Changes to a minibinder against the Nup98-Nup96 peptidase S59 domain

The target is the peptidase S59 domain of the rat nuclear pore complex protein Nup98-Nup96. Its binding site is built mostly from strands and their neighboring loops.

Target sequence: KVGYYTIPSMDDLAKITNEKGECIVSDFTIGRKGYGSIYFEGDVNLTNLNLDDIVHIRRKEVIVYVDDNQKPPVGEGLNRKAEVTLDGVWPTDKTSRCLIKSPDRLADINYEGRLEAVSRKQGAQFKEYRPETGSWVFKVSHF

Starting minibinder, 70 residues: SMKVQFVQETRKASIFQVDAGDAVIIAAYYKISEGIEVPFKEGITDEQVERIRERLRQALKREYERRAAQ

Structure prediction before any mutation:
């Protein structure tokens, strides 16, 4: 998909895949330029996973496994602990309809606190907000 | 000049977006080997990346060290 990348790269993942078609990768990251990234610490079994079908990174939203019927048990595939970063996340000033990007204004409205509350409501652990890039970082135990 | 933006930290690497004119590069700087991997580029060719590869690596190393000192 356009704008998506992996670390290790897709070419390197092909080299890691063994003769049985098994692909186990340490510290796998998948991202989308300008939208966000997902870091999976530890060994991840990517065998037979279609990343384009499974991972969708959008503005303010990440979807891993679109259909719950296709979601594996917790700890398998990509349904596991991960650190999610979503970029370009800024609130809109309802009067001007412009994004609020100034760090001082973001602090005045406590936007970081709002993102922490949203994270908590979604069962995620808020980690950080970087206002300069609008980067909202949180950890999940699974998807 | 290259503008380096932090993307993601992992156990093995720091991942950065680098903007250089009309070109965009996503690169991983590996902490132990100090090598880099470039899984994404736009507006720049493989040959152009190879010509600037050492400058790119040095820029990422400097940014990694700056962030680590915080």
């Amino acid at each position: 998909k356009v704008g998506y990348y992996t670390i290790p790269s897709m070419d390197d993942l092909a080299k890691i895949t063994n003769e049985k078609g098994e692909c186990i990768v340490s510290d796998f990251t998948i991202g989308r330029k300008g939208y966000g990234s997902i870091y999976f610490e530890g060994d991840v079994n990517l065998t037979n996973l279609n990343l384009d079908d499974i991972v969708h990174i959008r503005r303010k939203e990440v979807i891993v496994y679109v259909d719950d019927n296709q979601k594996p048990p917790v700890g398998e595939g990509l349904n596991r602990k991960a650190e999610v970063t979503l970029d370009g996340v800024w609130p809109t000033d309802k009067t001007s309809r412009c994004l609020i990007k100034s760090p001082d204004r973001l602090a005045d409205i406590n936007y970081e606190g709002r993102l922490e509350a949203v994270s908590r409501k979604q069962g995620a652990q808020f980690k950080e907000y970087r206002p300069e890039t609008g980067s909202w970082v949180f950890k999940v135990s699974h998807f | 000049s290259m503008k380096v933006q932090f993307v993601q930290e992992t156990r093995k690497a720091s991942i950065f977006q680098v903007d250089a004119g009309d070109a965009v590069i996503i690169a991983a700087y590996y902490k132990i080997s100090e090598g880099i991997e470039v899984p994404f580029k736009e507006g720049i060719t493989d040959e152009q990346v190879e010509r600037i590869r050492e400058r790119l690596r040095q820029a990422l190393k400097r940014e990694y060290e700056r962030r680590a000192a915080q």

The site includes a largely nonpolar patch at target Tyr5 and Ile7, a polar group at Ser37, Glu83 and Thr85, and charged residues such as Asp12, Asp27, Lys33 and Glu41. Each candidate is compared with the parent, meaning the best design so far. All structures and shifts in binding described here are computed predictions, not measurements.

1. Q: Is the p.Pro39Ile variant predicted to bind the target better or worse than the parent?
A: Far worse. Binder Pro39, in strand 4, rests against target Tyr5, Ile7 and Ser9. With isoleucine there, the binder can no longer be placed reliably on the target. A plausible inference is that the larger, branched side chain does not fit, however well its nonpolar character matches the patch. The starting design remains the parent.

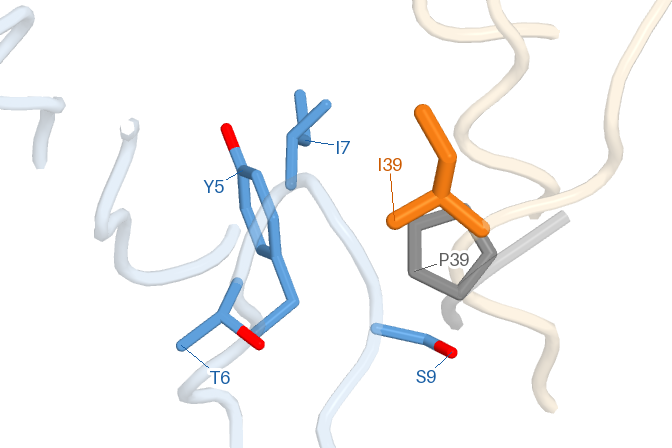
The p.Pro39Ile change, with the old side chain gray, the new one orange, and target Tyr5, Thr6, Ile7 and Ser9 blue. Here and below, any dashes link polar atoms that lie close in one sampled model; the text counts only contacts that most of the models share.

2. Q: What is the expected binding outcome of p.Glu37Ser?
A: Probably unchanged binding. Binder Glu37, in strand 4, touches target Pro8 and hydrogen-bonds to Ser9, but lies near the like charge of Asp12. Serine makes no lasting contact. Elsewhere, binder Arg11 trades its salt bridge with target Glu41 for a hydrogen bond to Ser26, and binder Gln8 loses its bond to target Thr85. Relief of repulsion may offset the losses. The change is not kept.

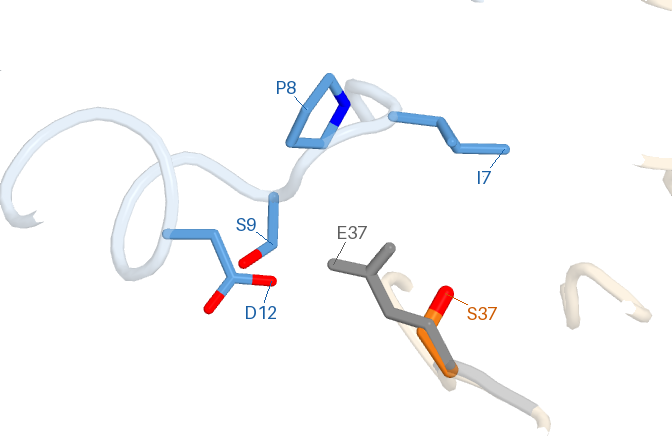
The p.Glu37Ser change beside target Ile7, Pro8, Ser9 and Asp12.

3. Q: If p.Gln8His, p.Arg11Ser and p.Val49Leu are introduced together, what happens to binding?
A: Predicted binding decreases sharply. In strand 1, binder Gln8 hydrogen-bonds to target Ser37, Glu83 and Thr85, whereas histidine bonds to Thr29 instead. Binder loop residue Arg11 forms salt bridges with target Asp27 and Glu41, which serine replaces with a hydrogen bond to Asp27. Binder position 49, in helix 1, stays off the interface. The lost polar contacts are the likely cost, though no single change can be blamed, and the set is discarded.

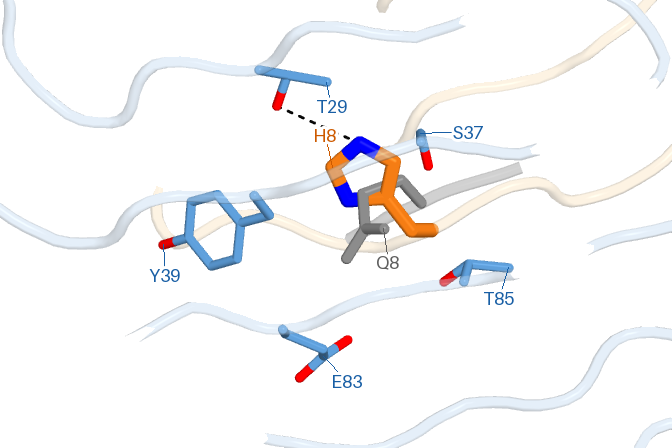
The p.Gln8His change with target Thr29, Ser37, Tyr39, Glu83 and Thr85.

4. Q: What is the net effect on binding when the parent is altered by p.Pro39Ala?
A: A predicted net gain. Alanine in strand 4 keeps proline's contacts with target Tyr5 and Ile7 and gives up Ser9, while binder Ile26 now reaches target Lys33. Alanine is small enough for a tight space and restores the backbone NH that proline lacks, which may let the strand settle more comfortably. This candidate becomes the parent.

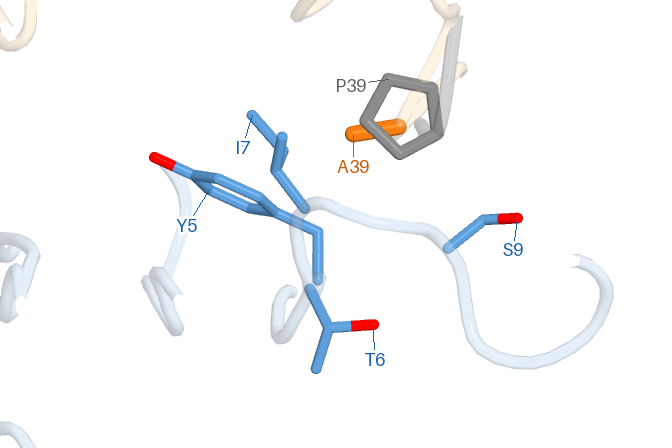
The p.Pro39Ala change with target Tyr5, Thr6, Ile7 and Ser9.

5. Q: Would a variant with p.Gln8Val, p.Gln17Ser and p.Ala39Tyr bind better or worse than the parent?
A: Far worse, by prediction, and in a different orientation. Binder position 8 leaves the polar group for target Leu46 and Leu51. Binder position 39 moves from target Tyr5 and Ile7 to Asp11, Ala14 and Lys15, while position 17, in binder strand 2, only grazes the target either way. Lost hydrogen bonding at 8 or added bulk at 39 could each unseat the binder. None of the changes is kept.

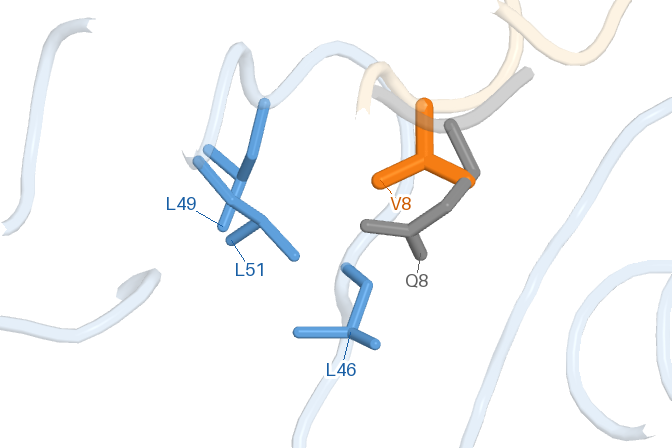
The p.Gln8Val change with target Leu46, Leu49 and Leu51, the old binder overlaid on the new pose.

6. Q: What binding outcome is expected from p.Thr10Trp, p.Lys12Tyr and p.Glu42Trp?
A: Probably much diminished binding. In the parent, loop residue Thr10 leans on target Tyr39, binder Lys12 hydrogen-bonds to target Ser26, and binder Glu42, in strand 4, pairs with the charge of target Lys33. The variant yields no dependable model of the complex. Large aromatic rings may crowd these spots, and tryptophan cannot form the salt bridge, but the effects cannot be separated. The parent stands.

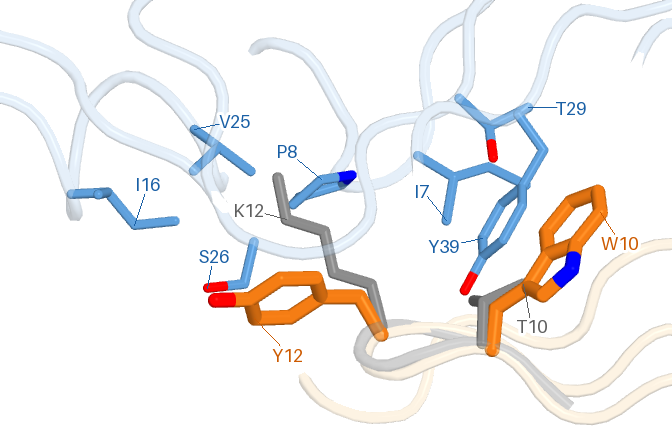
The p.Lys12Tyr and p.Thr10Trp changes with target Ile7, Pro8, Ile16, Val25, Ser26, Thr29 and Tyr39, the old binder overlaid on the new pose.

7. Q: Suppose p.Phe40Tyr is introduced. What happens to binding?
A: Predicted binding stays put. Either ring at this strand 4 position lies against target Gly3, Tyr5 and Lys33, so the added hydroxyl seems to contribute little. Binder Gln8 loses its hydrogen bonds to target Glu83 and Thr85 in this model, without an evident penalty. The parent keeps phenylalanine.

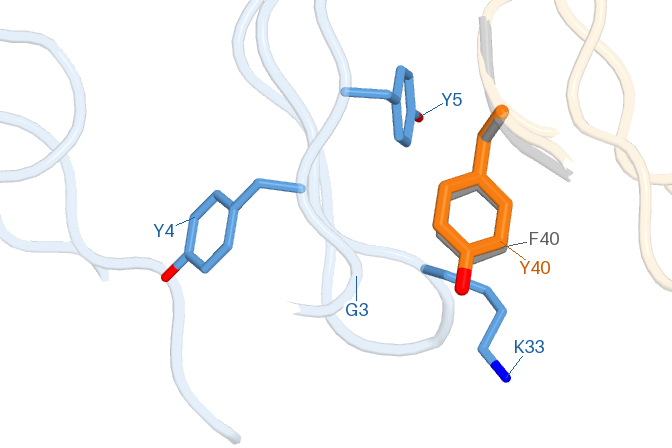
The p.Phe40Tyr change beside target Gly3, Tyr4, Tyr5 and Lys33.

8. Q: What is the net effect on binding of p.Val49Leu alone?
A: No net effect is predicted. Neither side chain at this helix 1 position has a stable contact with the target. This suggests that the loss in candidate 3 comes from binder position 8, position 11 or both. The change is not carried forward.

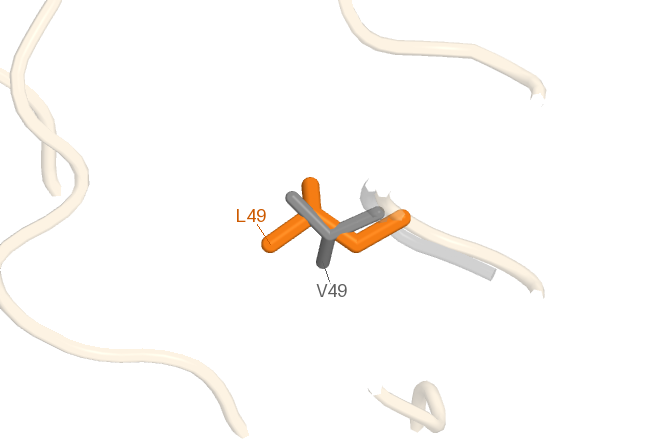
The p.Val49Leu change, with no target residue near enough to draw.

9. Q: Would the p.Ala13Ser variant bind better or worse than the parent?
A: Slightly better, according to the prediction. Binder position 13 sits in strand 2, and neither alanine nor serine there engages the target consistently, so the contacts do not explain the small gain. Ser13 joins Ala39 in the new parent.

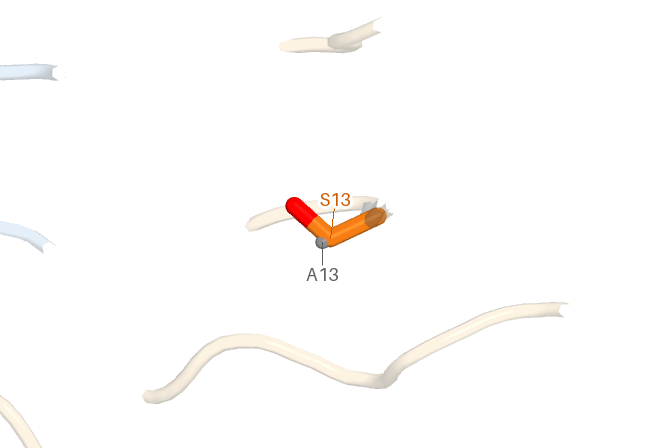
The p.Ala13Ser change, with no target residue close enough to show.

10. Q: What is the expected binding outcome of p.Phe40Tyr, p.Gly43Asn and p.Asp46Glu together?
A: Probably slightly improved binding. Binder Tyr40 covers target Gly3, Tyr5 and Lys33 just as phenylalanine does. Binder positions 43, in a loop, and 46, in helix 1, have no persistent target contact before or after. The contacts offer no reason for the gain, and no one change can take the credit. All three pass into the parent.

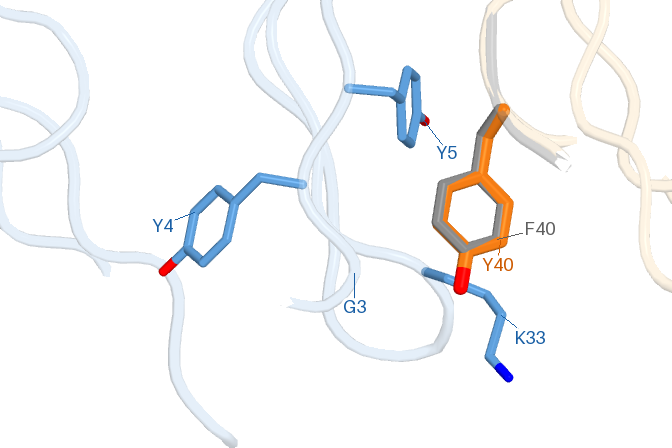
The p.Phe40Tyr change with target Gly3, Tyr4, Tyr5 and Lys33.

11. Q: If p.Glu37Asn is introduced, what happens to binding?
A: Modelled binding decreases. Binder Glu37 hydrogen-bonds to the backbone of target Ser9, while the shorter asparagine merely brushes Pro8 and Asp12. The lost bond may matter, but serine also loses it in candidate 2, on an earlier parent, at no apparent cost. The contacts therefore explain this only in part. Glu37 stays.

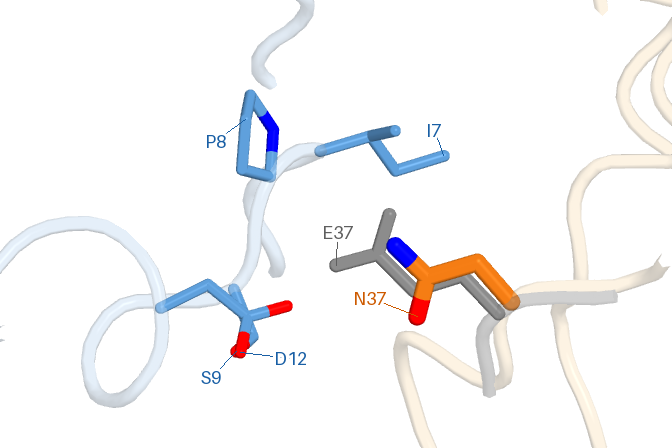
The p.Glu37Asn change with target Ile7, Pro8, Ser9 and Asp12.

12. Q: What is the net effect on binding when the parent is altered by p.Ser13Ala?
A: No net effect is computed. Binder position 13 remains off the interface, although binder Arg11 gains a hydrogen bond to target Ser26 and binder Glu37 touches target Pro8. Since undoing the change from candidate 9 makes so little difference, serine's advantage looks marginal. The parent retains Ser13.

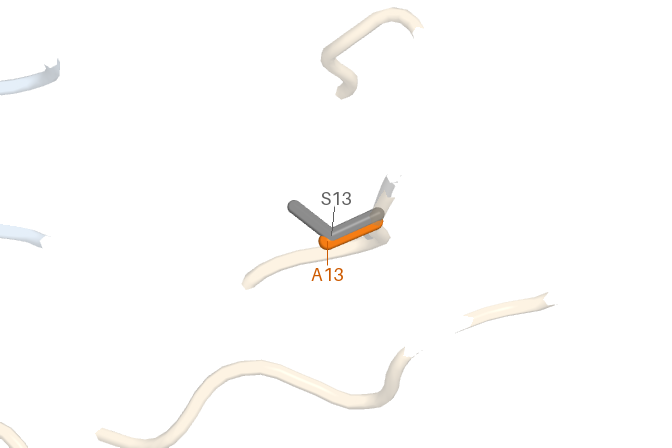
The p.Ser13Ala change, with no target residue near enough to appear.

13. Q: Is the p.Tyr40Phe variant predicted to bind better or worse than the parent?
A: Neither; about the same. The ring still meets target Gly3, Tyr5 and Lys33, and a new salt bridge from binder Lys12 to target Asp27 brings no clear benefit. Together with candidate 7, this implies that the two rings are interchangeable here. Tyr40 stays.

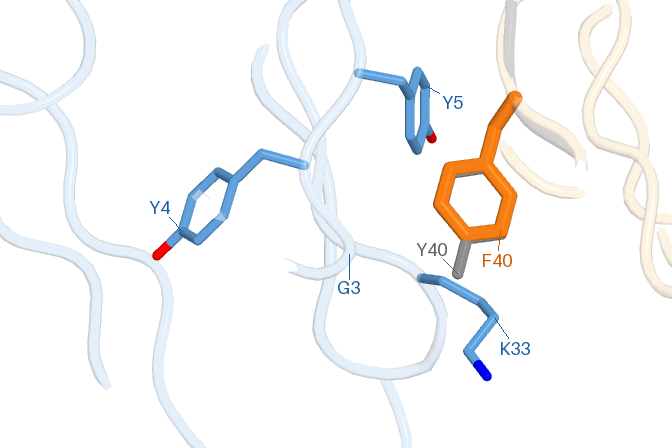
The p.Tyr40Phe change beside target Gly3, Tyr4, Tyr5 and Lys33.

14. Q: What is the expected binding outcome of p.Gln8Arg?
A: Probably improved binding. Like glutamine, arginine in strand 1 hydrogen-bonds to target Ser37 and Thr85 and lies along Tyr39. It also reaches the backbone of target Ser37 and Glu83, and turns the hydrogen bond with the Glu83 side chain into a salt bridge. A long, positive side chain rich in hydrogen-bond donors appears well matched to this acidic, polar spot. This candidate becomes the parent.

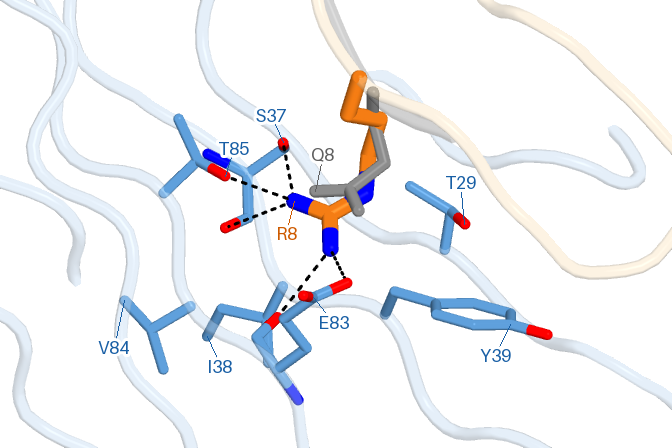
The p.Gln8Arg change with target Thr29, Ser37, Ile38, Tyr39, Glu83, Val84 and Thr85.

15. Q: Suppose p.Arg8Ser is introduced. What happens to binding?
A: Predicted binding decreases. Serine only skims target Ser37 and Thr85, and arginine's hydrogen bonds, its salt bridge with Glu83 and its contact with Tyr39 all disappear. Being polar is apparently not enough at binder position 8 without the length to reach these partners. Arg8 is retained.

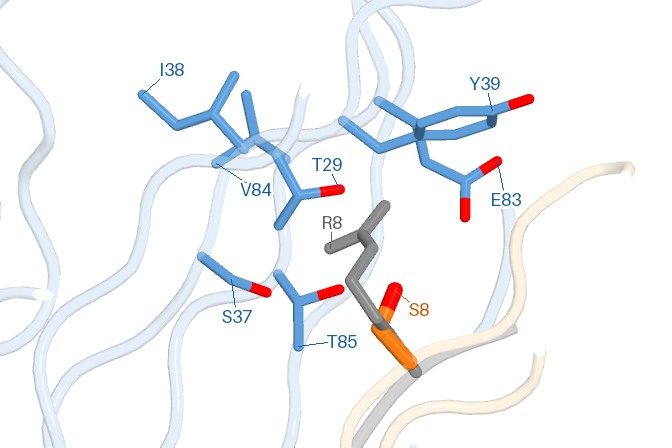
The p.Arg8Ser change with target Thr29, Ser37, Ile38, Tyr39, Glu83, Val84 and Thr85.

16. Q: What is the net effect on binding of p.Ala28Ile, p.Glu37Met and p.Tyr40Glu?
A: A large predicted net loss. In the parent, Ala28 of strand 3 touches target Ile7, binder Glu37 bonds to the backbone of target Ser9, and binder Tyr40 covers target Gly3, Tyr5 and Lys33. No trustworthy arrangement emerges for the variant. Crowding at 28, a lost hydrogen bond at 37 and a charge in place of the ring at 40 are all possible causes. The set is dropped.

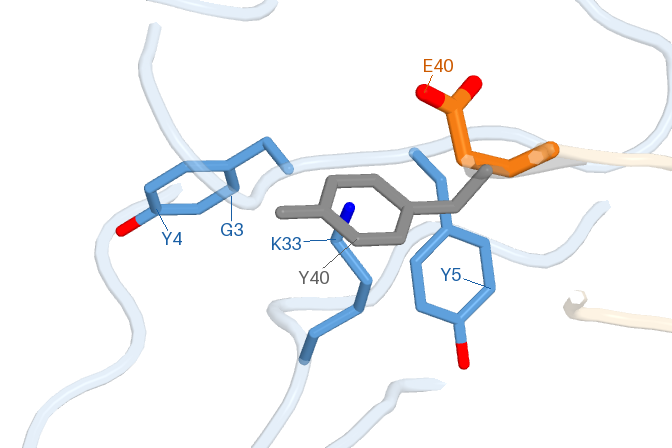
The p.Tyr40Glu change with target Gly3, Tyr4, Tyr5 and Lys33.

17. Q: Would a variant with p.Val7Gln, p.Glu37Tyr and p.Ala39Ser bind better or worse than the parent?
A: Worse, by prediction. Binder position 7, in strand 1, keeps its backbone bond to target Arg130. Binder Tyr37 adds contacts with target Ile7, Pro8 and Asp12 and still bonds to Ser9. Binder Ser39 gains a bond to the backbone of target Thr6 but leaves Tyr5. Elsewhere, binder Ala28 loses target Ile7, and binder Arg67 nears the like charge of target Arg130. Poorer nonpolar packing and repulsion may outweigh the new bonds. The parent is unchanged.

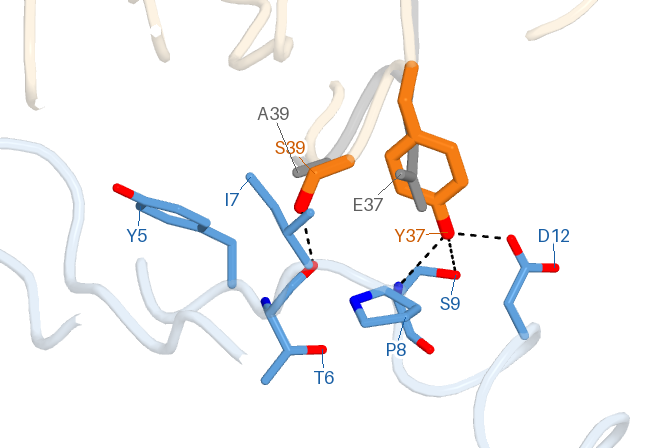
The p.Glu37Tyr and p.Ala39Ser changes with target Tyr5, Thr6, Ile7, Pro8, Ser9 and Asp12.

18. Q: What binding outcome is expected from p.Ala39Trp?
A: Probably greatly diminished binding. Binder Ala39 sits against target Tyr5 and Ile7, whereas tryptophan leaves the binder with no convincing placement. As with isoleucine in candidate 1, lack of room is the likely reason. Ala39 stays.

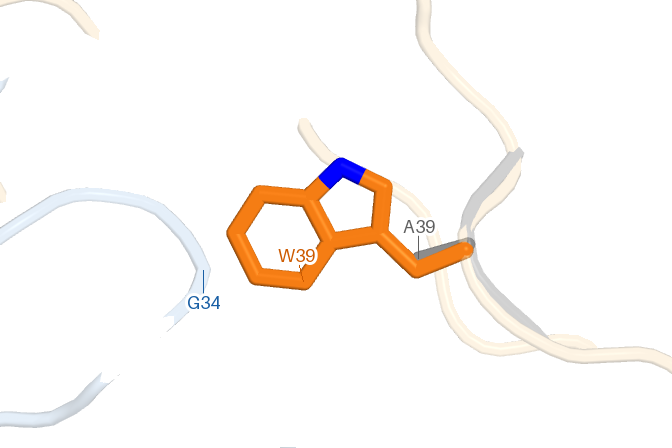
The p.Ala39Trp change with target Gly34, the old binder overlaid on the new pose.

The best design overall is candidate 14, which carries p.Gln8Arg, p.Ala13Ser, p.Pro39Ala, p.Phe40Tyr, p.Gly43Asn and p.Asp46Glu. It is predicted to bind far better than the starting design, and its interface is modelled with confidence.

Final sequence: SMKVQFVRETRKSSIFQVDAGDAVIIAAYYKISEGIEVAYKENITEEQVERIRERLRQALKREYERRAAQ

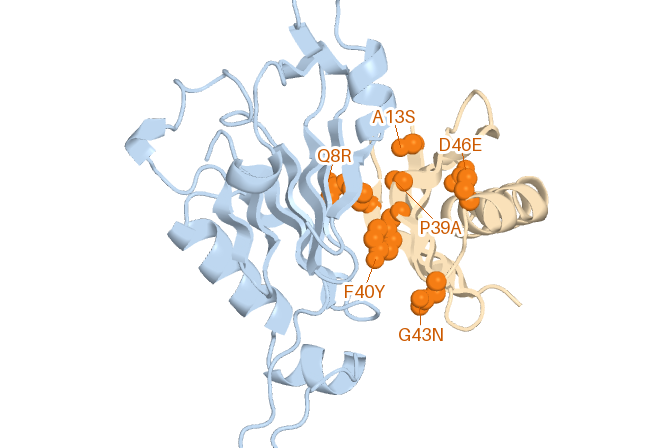
The whole final complex, with the target pale blue, the binder pale orange, and side chains that differ from the start as orange spheres.

The predictions favor two features most clearly: a long, positive arginine at binder position 8, facing target Ser37, Glu83 and Thr85, and a small, nonpolar alanine at binder position 39, against target Tyr5 and Ile7. At binder position 40, phenylalanine and tyrosine serve equally well over target Gly3, Tyr5 and Lys33. Binder position 37 is less clear-cut, with glutamate predicted to beat asparagine but only to match serine.

The favored design also keeps nonpolar Ile15, Ile26 and Ala28 around the target's Tyr5 and Ile7, along with salt bridges from binder Arg11 to target Asp27 and Glu41 and from binder Glu42 to target Lys33, though none of these is tested alone. Changes away from the interface offer slight predicted gains at most. Above all, the predictions favor avoiding bulk at binder position 39 and a short side chain at 8. On the weaker evidence of combined changes, they also argue against replacing the ring at 40 with an acid or loading positions 10, 12 and 42 with large aromatics.